# Design review: a helical minibinder on an arginine-rich face of 220_t:CDS:1

## The covered surface

The target is 220_t:CDS:1, a protein from the fungus *Funneliformis*, and the sequence shown may be one domain of it. The surface covered by the binder is mostly helical and strongly basic. Arginines line much of it, a smaller patch of aromatic and greasy side chains sits among them, and a few acidic residues interrupt the positive charge. The binder is a 74-residue minibinder that lays two of its helices, helix 3 and helix 4, across this face.

Structures and binding outcomes alike were computed here, and none of them was measured in a laboratory.

Target sequence: MNRQRNNRAANNQNRRDRVVERDNLVANINRARIFPPYVQNPNRILSLLRRNSRRPKRKYHGYDLIYVITKEEARIHNHVTDDIIVRNVANVLWRESTRGQKEQYISLARDVNYLI

Starting design: DVIDLFRDRARGRRSEAELRAALRARGFDEDEVLFLVGFFEIKLEQSGIEDALEDFFDEALDVVLEHRRREAAQ

The predicted pose of the binder on its target:
Amino acid sequence: MNRQRNNRAANNQNRRDRVVERDNLVANINRARIFPPYVQNPNRILSLLRRNSRRPKRKYHGYDLIYVITKEEARIHNHVTDDIIVRNVANVLWRESTRGQKEQYISLARDVNYLI
Amino acid sequence: DVIDLFRDRARGRRSEAELRAALRARGFDEDEVLFLVGFFEIKLEQSGIEDALEDFFDEALDVVLEHRRREAAQ
Repeated sequence: MNRQRNNRAANNQNRRDRVVERDNLVANINRARIFPPYVQNPNRILSLLRRNSRRPKRKYHGYDLIYVITKEEARIHNHVTDDIIVRNVANVLWRESTRGQKEQYISLARDVNYLI
Repeated sequence: DVIDLFRDRARGRRSEAELRAALRARGFDEDEVLFLVGFFEIKLEQSGIEDALEDFFDEALDVVLEHRRREAAQ
């Protein structure tokens, strides 16, 4: 009984820790490297996309690009690799971004899709 | 099934609140629900329903289910 209660409390704390870590990453990630993306060569972007997917896709969208850019920044500069955390941060960055910032990624996605 | 929840949402047969509640009832935690719902909404903005569901299955749901399997394995 006490061990089951302790495991539930530990799981709840882990959930709260992920929320805090997500919020910290949103606050700390270097947005100057996200908007505009610090990688702008479509071949390099395609390489990043392929390293982060087990199978080729027929088409990438702007969100796919901001996700892999965010993932690389989080890993190298913020030391965060939990994919649920990173994915949620990428979603925040996308939703908070302006139309012009989204267009930076949509335009790059078109260039990437030309290569595949 | 989870894919059917999202198909129903995309076709207007379920509200976002009902979708989130159904996901919680299936044992998804707050961050998982946030990710699954947010991912699908963004993909739906960029593509049609069937393309969004395909990407959701391949890139969001599979990621969450694999993450849960790893946590359960301890």

In the starting design, helix 3 of the binder carried D31, L34 and F35 towards the target's R18, R22, I84, R87 and N88. Further along, F39 and I42 met Y63, N91 and W94, and K43 paired with D64. Helix 4 supplied acids, among them D55, D58, E59 and D62, opposite the target's R54, R55 and K57. Each trial below changed the current lead, which at first was this starting design.

## The H61 edge and the basic loop

Trial 1 made one substitution, Q46M, near the end of helix 3. The variant was predicted to bind about as well as the current lead, which stayed in place. Q46 had rested against the target's H61. M46 kept that contact and also reached G62, Y63 and W94. Greasy contact was added, but a polar side chain was given up, and the two may have roughly cancelled.

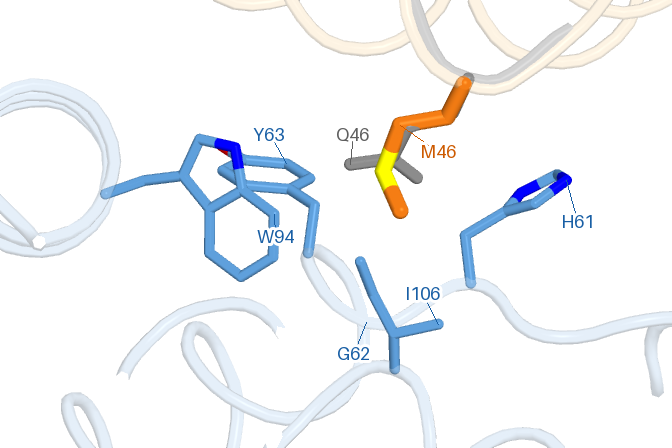
Close-up of Q46M, with the old side chain in gray, the new one in orange and the target's H61, G62, Y63, W94 and I106 in blue. Only one of the repeated predictions is pictured each time, with dashes for its possible hydrogen bonds; the description keeps to bonds found in a majority of the models.

Trial 2 combined G38R and Q46I on helix 3 with D55Y at the start of helix 4. Together they brought a large predicted loss, and the current lead was kept. G38 had made only slight contact with the target's N91 and R95, whereas R38 pressed against both. I46 still touched H61. D55 had formed a salt bridge with K57, and Y55 leaned on H61 instead. One plausible reason is charge, since R38 brought a positive group close to R95 while the D55 pairing disappeared. The trial cannot say which substitution did the harm.

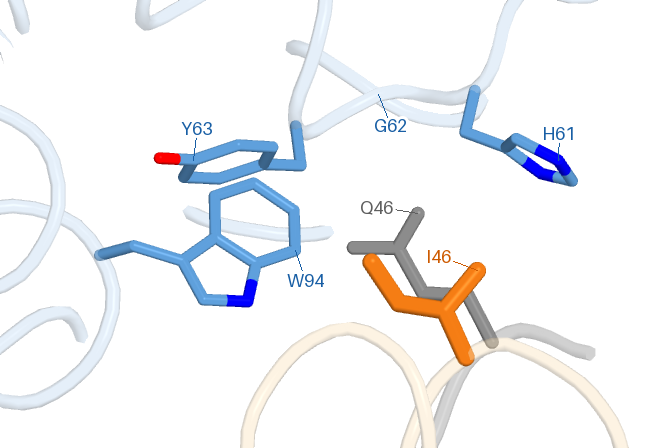
Close-up of Q46I beside the target's H61, G62, Y63 and W94.

Trial 3 placed D58K, E59P and V63L together on helix 4. The variant ranked far lower in silico and was not carried forward. In the current lead, D58 paired with the target's R55, E59 paired with K57, and V63 touched D83. For the variant, the prediction gave no trustworthy placement of these residues against the target, so there are no new contacts to compare. Proline commonly disrupts helices, which may have contributed, but the three changes were not separated.

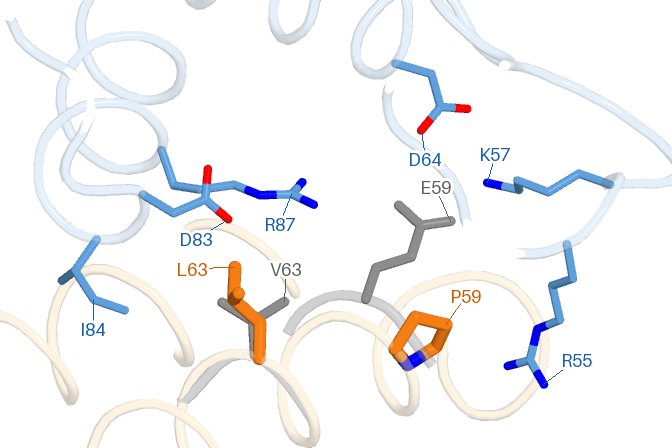
Close-up of E59P and V63L, with the variant laid onto the earlier design's pose, near the target's R55, K57, D64, D83, I84 and R87.

## The arginine face and the Y63–W94 patch

Trial 4 joined D31W and G38Q on helix 3 with V63K on helix 4. The set is expected to be a much weaker binder, and the current lead stood. D31 had formed salt bridges with the target's R18 and R22, and its backbone had hydrogen-bonded to N88. W31 lay against R18, V19, I84 and I85 instead. Q38 touched R95, and K63 gained a salt bridge with D83. The likeliest weakness is the loss of negative charge beside two arginines, although the other two substitutions may share the blame.

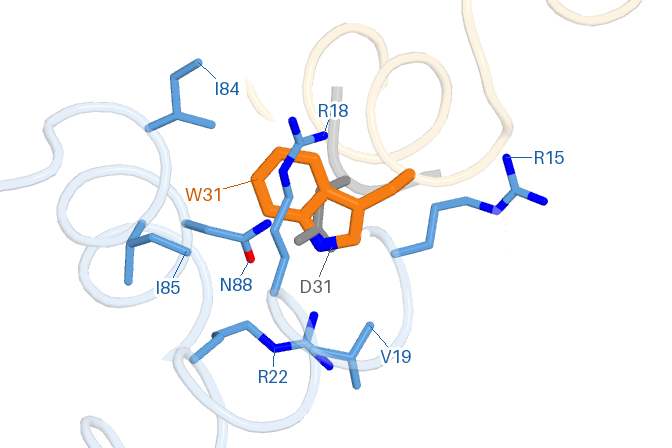
Close-up of D31W near the target's R15, R18, V19, R22, I84, I85 and N88.

Trial 5 changed a single residue in the middle of helix 3, I42L. It underperformed the current lead by a wide margin in silico, so I42 was retained. I42 had touched the target's Y63, N91 and W94, and L42 touched the same three. Nearby, the backbone of Q46 picked up a hydrogen bond to H61, and S47 came into contact with H61 as well. These contacts do not explain so large a drop. Leucine and isoleucine are equally greasy but differently branched, so a poorer fit is possible, though it was not visible.

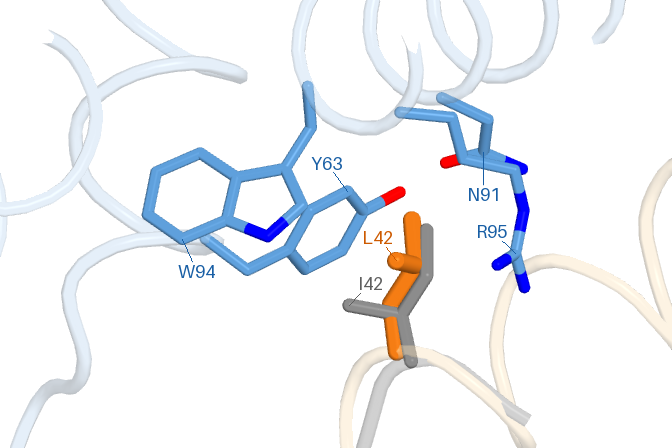
Close-up of I42L near the target's Y63, N91, W94 and R95.

Trial 6 repeated I42L alongside E30K, at the start of helix 3, and H67I, on helix 4. Binding was again predicted to be severely impaired, and the current lead did not change. L42 kept its three contacts and added R95. Residue 30 had no lasting contact with the target in either form, and I67 touched I84 just as H67 had. Elsewhere, D29 lost its salt bridge with R18, and the backbone of D31 lost its hydrogen bond to N88. I42L had already scored poorly alone, so it probably accounts for much of the loss; the shares of E30K and H67I remain unknown.

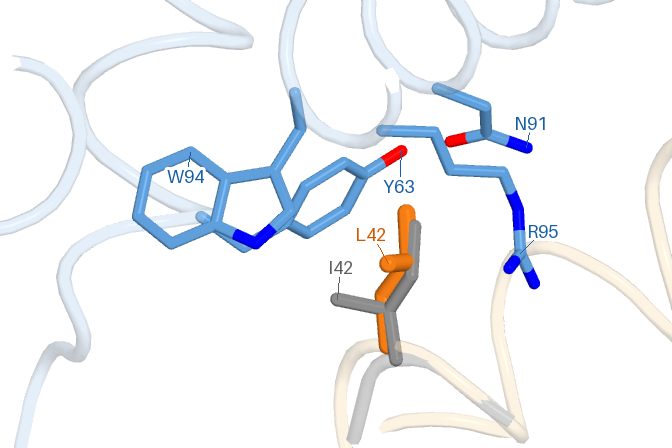
Close-up of I42L, from the variant that also carried E30K and H67I, near the target's Y63, N91, W94 and R95.

## From I84 across to D64

Trial 7 made one substitution on helix 4, H67S. The variant outperformed the current lead in silico and replaced it. H67 had rested on the target's I84, and the much smaller S67 still touched it. Other contacts shifted: the side chain of Q46 hydrogen-bonded to the backbone of Y63 and met W94, and E59 reached R87. In exchange, F35 lost I84 and D55 lost its salt bridge with K57. A smaller side chain may let the helices settle more comfortably here, but that is only an inference.

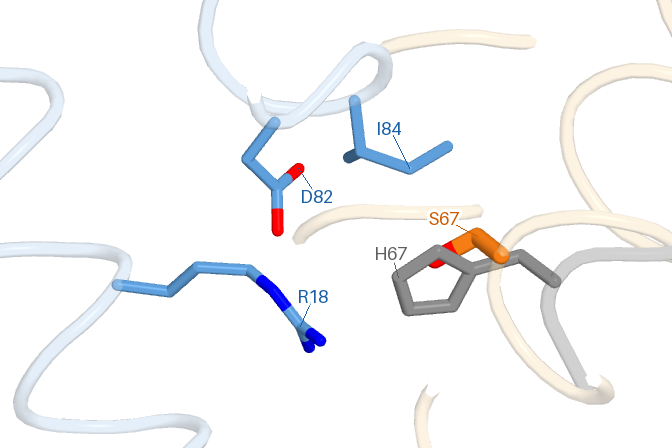
Close-up of H67S near the target's R18, D82 and I84.

Trial 8 tested K43R on helix 3, now in the background carrying S67. It was predicted to be a weaker binder, and K43 stayed. K43 had a salt bridge with the target's D64 and a hydrogen bond to H61, with K57 close by as an unhelpful like charge. R43 preserved all of this and pressed more firmly on H61. Meanwhile, the side chain of Q46 lost its hydrogen bonds to the backbone of G62 and Y63, along with its contact with W94. The bulkier arginine may have crowded Q46.

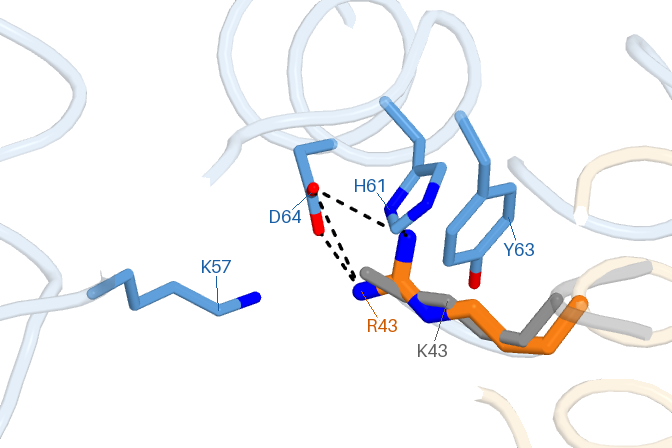
Close-up of K43R near the target's K57, H61, Y63 and D64.

## R22, N88 and the return to H61

Trial 9 returned to the arginine face with D31V alone. A large loss was predicted, and D31 remained in the current lead. D31 had formed a salt bridge with the target's R22. V31 gave that up and touched R18 and V19, while its backbone kept the hydrogen bond to N88. E32 gained a salt bridge with R18, but L34 lost N88, and the backbone of F35 no longer bonded to N88. An uncharged side chain cannot pair with R22, which probably explains part of the result.

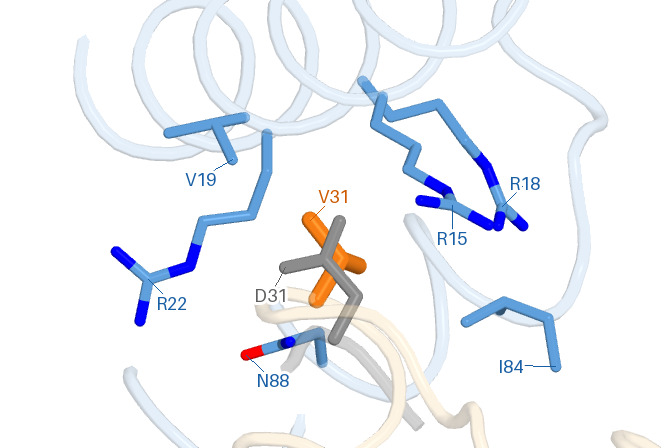
Close-up of D31V near the target's R15, R18, V19, R22, I84 and N88.

Trial 10 brought together Q46E and S47I at the end of helix 3 and F57E on helix 4. The variant ranked higher than the current lead and took its place. E46 kept the contact with the target's H61 and the side-chain hydrogen bonds to the backbone of G62 and Y63, though it lost W94. S47 had only grazed H61, while I47 rested firmly on it. Residue 57 had no lasting target contact before or after. The extra greasy contact from I47 may have helped, but the three substitutions were never tested apart.

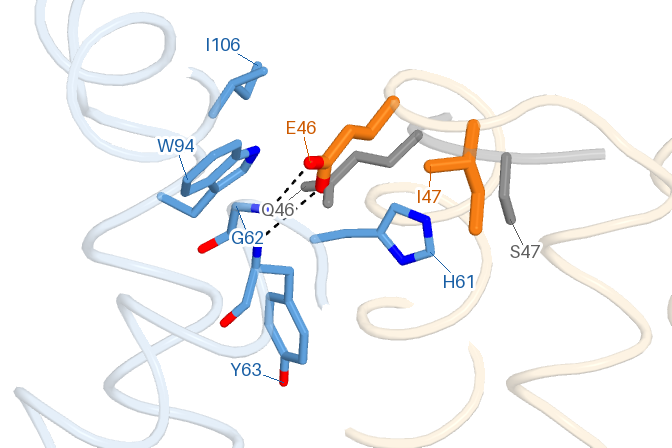
Close-up of Q46E and S47I near the target's H61, G62, Y63, W94 and I106.

## Helix 4 and the N88–R95 stretch

Trial 11 put E59D, V64L and S67H on helix 4. The combination is predicted to impair binding, and the current lead was kept. E59 had paired with the target's K57 and R87, and the shorter D59 held only K57. L64 made fuller contact with I84 than V64 had. S67 had hydrogen-bonded to R18, while H67 bonded to D82 instead; both touched I84. The shorter acid's lost reach to R87 may matter, but the return of histidine at 67 is an equally possible cause.

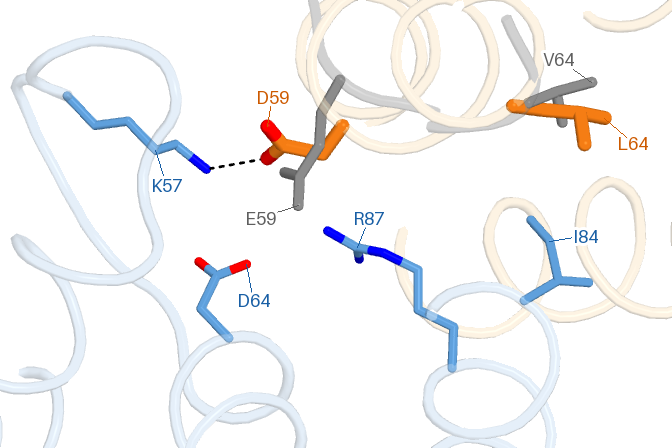
Close-up of E59D and V64L near the target's K57, D64, I84 and R87.

Trial 12 combined F35T and G38Q on helix 3 with A72S near the end of helix 4. The variant fell far below the current lead in silico and was dropped. F35 had lain against the target's R87, with its backbone hydrogen-bonded to N88. T35 still touched R87 and bonded to N88 through its side chain. Q38 met N91, and residue 72 had no lasting contact in either form. L34 lost both R22 and N88, and the backbone of D31 lost N88. Threonine offers much less greasy surface than phenylalanine, a likely but unisolated cause.

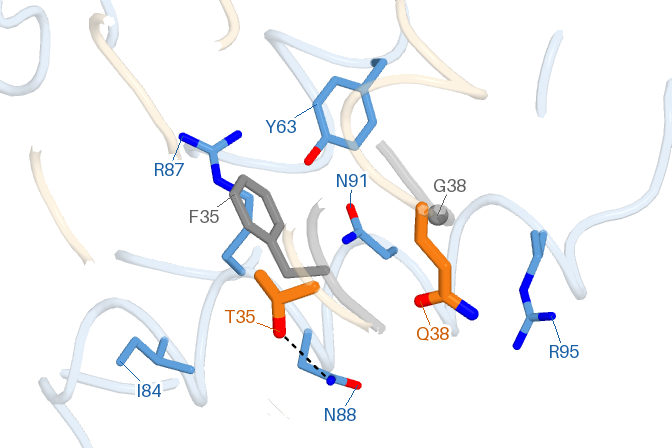
Close-up of F35T and G38Q near the target's Y63, I84, R87, N88, N91 and R95.

Trial 13 reversed a charge near the end of helix 4 with E71K. No real change in binding was predicted, and E71 stayed. E71 had formed a salt bridge with the target's R18 while sitting near the like-charged D82. K71 lost the salt bridge and placed its own positive charge near R18. That this cost so little suggests the original pairing contributed little overall.

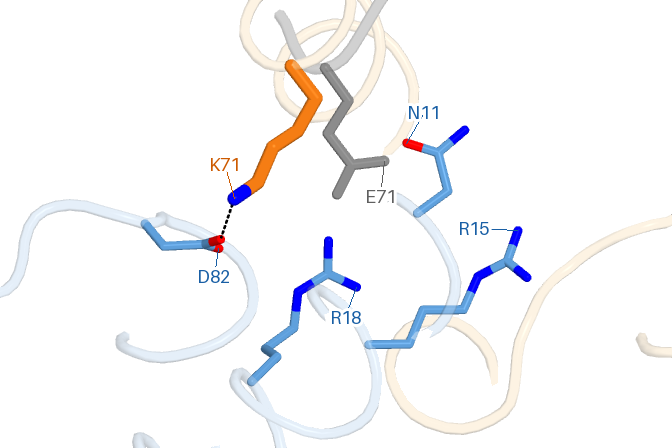
Close-up of E71K near the target's N11, R15, R18 and D82.

## Y63, and the two ends of the arginine face

Trial 14 made a single change on helix 3, F39I. It is expected to be a far weaker binder, so F39 was retained. F39 had lain against the target's Y63, whereas I39 touched R87 instead. The change was also felt elsewhere: the backbone of D31 lost N88, L34 lost R22, and E41 lost its salt bridge with R95. Isoleucine is greasy but not aromatic, and the lost contact between two aromatic rings is a reasonable explanation.

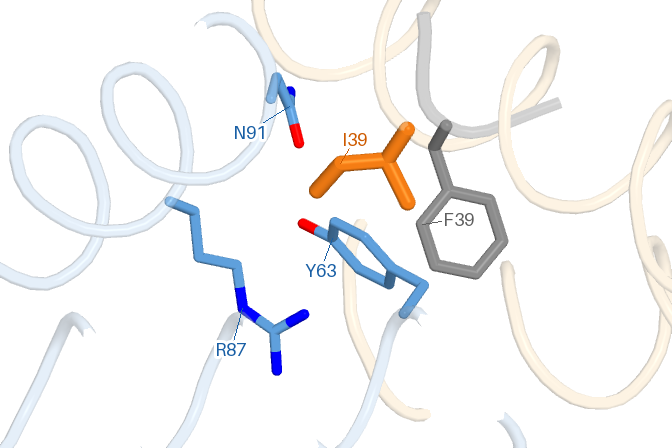
Close-up of F39I near the target's Y63, R87 and N91.

Trial 15 came back to helix 4 with E71Q. The variant ranked level with the current lead, which did not change. The salt bridge between E71 and the target's R18 was lost, and neutral Q71 made only glancing contact with R18 and D82. As with lysine, losing the pairing had little predicted effect, perhaps because the interface does not depend on it.

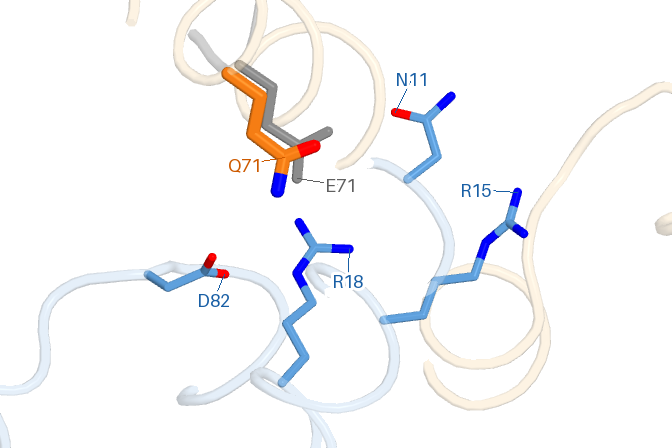
Close-up of E71Q near the target's N11, R15, R18 and D82.

Trial 16 substituted a polar residue on helix 3, L34S. Predicted binding was essentially unchanged, and L34 was kept. L34 had touched the target's R22 and N88. S34 gave up that greasy contact and formed a hydrogen bond to N88. The new polar contact may have made up for the lost one.

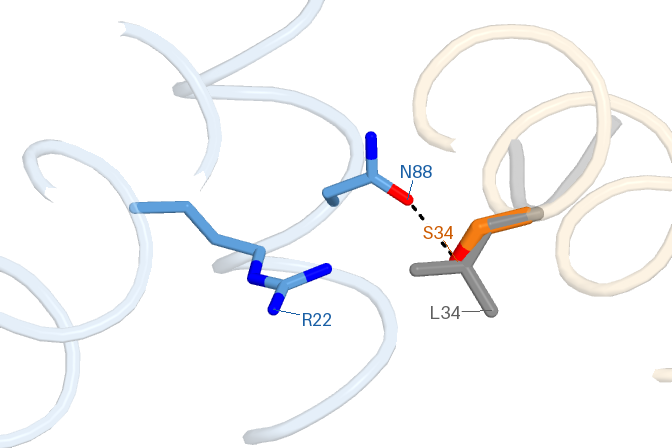
Close-up of L34S near the target's R22 and N88.

Trial 17 set D31E, E46K and I47T together on helix 3. The result was a large predicted loss, and the current lead stood. E31 kept the salt bridge with the target's R22 and the backbone hydrogen bond to N88, and even added contacts with V19 and N88. K46 still touched H61 but lost its side-chain hydrogen bonds to the backbone of G62 and Y63, and T47 only brushed H61. With the contacts at 31 largely intact, the damage may lie at 46 and 47, though nothing here proves it.

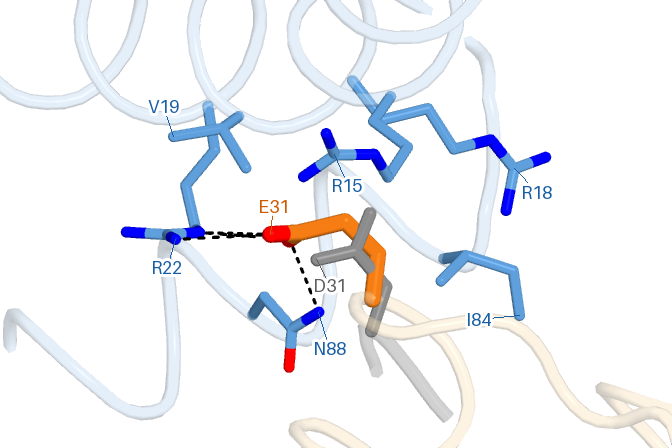
Close-up of D31E near the target's R15, R18, V19, R22, I84 and N88.

The best design overall was the one from trial 10. It differs from the starting design by Q46E, S47I, F57E and H67S, and it is predicted to be a far stronger binder than that start.

Final design: DVIDLFRDRARGRRSEAELRAALRARGFDEDEVLFLVGFFEIKLEEIGIEDALEDFEDEALDVVLESRRREAAQ

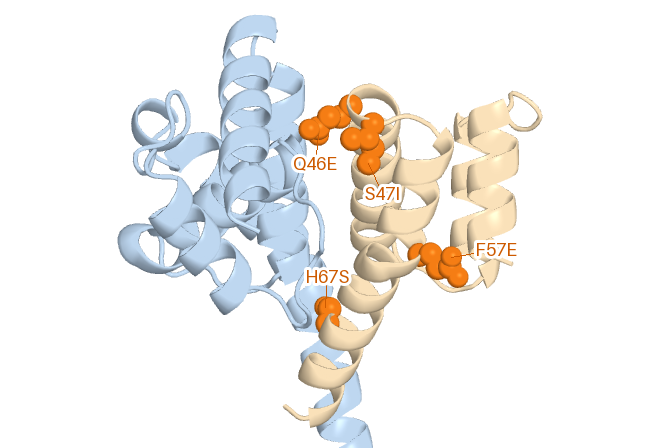
The whole final complex, with the target in pale blue, the binder in pale orange and the side chains that differ from the start as orange spheres.

## What this target wants from a binder

The predictions favor a greasy, well-fitted core on helix 3. Position 39 should stay aromatic against the target's Y63, since isoleucine alone was costly there. Position 42 favors isoleucine over leucine, even though the contacts do not show why. Phenylalanine at 35 looks worth keeping, though its replacement was tested only in company. Position 34 is more forgiving and accepted serine.

Around that core, charge should answer charge. Position 31 favors aspartate, facing R22 and R18: valine alone was costly, tryptophan failed within a set, and glutamate remains unresolved. Lysine at 43 is favored over arginine opposite D64. On helix 4, acids at 58, 59 and 62 pair with R55, K57, R87 and R54, but substitutions at 58 and 59 were tested only in combinations. The acid at 71 appears dispensable.

At the H61 edge, glutamate at 46 and isoleucine at 47 belong to the best design, while lysine and threonine came with a large predicted loss; neither pair was split up. Methionine at 46 was neutral in the starting design. Serine at 67 is favored over histidine.

The predictions advise caution with larger side chains at G38, because every set containing one did badly, although none was tested alone. The same caution applies to proline within helix 4 and to added positive charge facing the target's arginines, with position 71 as a tolerated exception.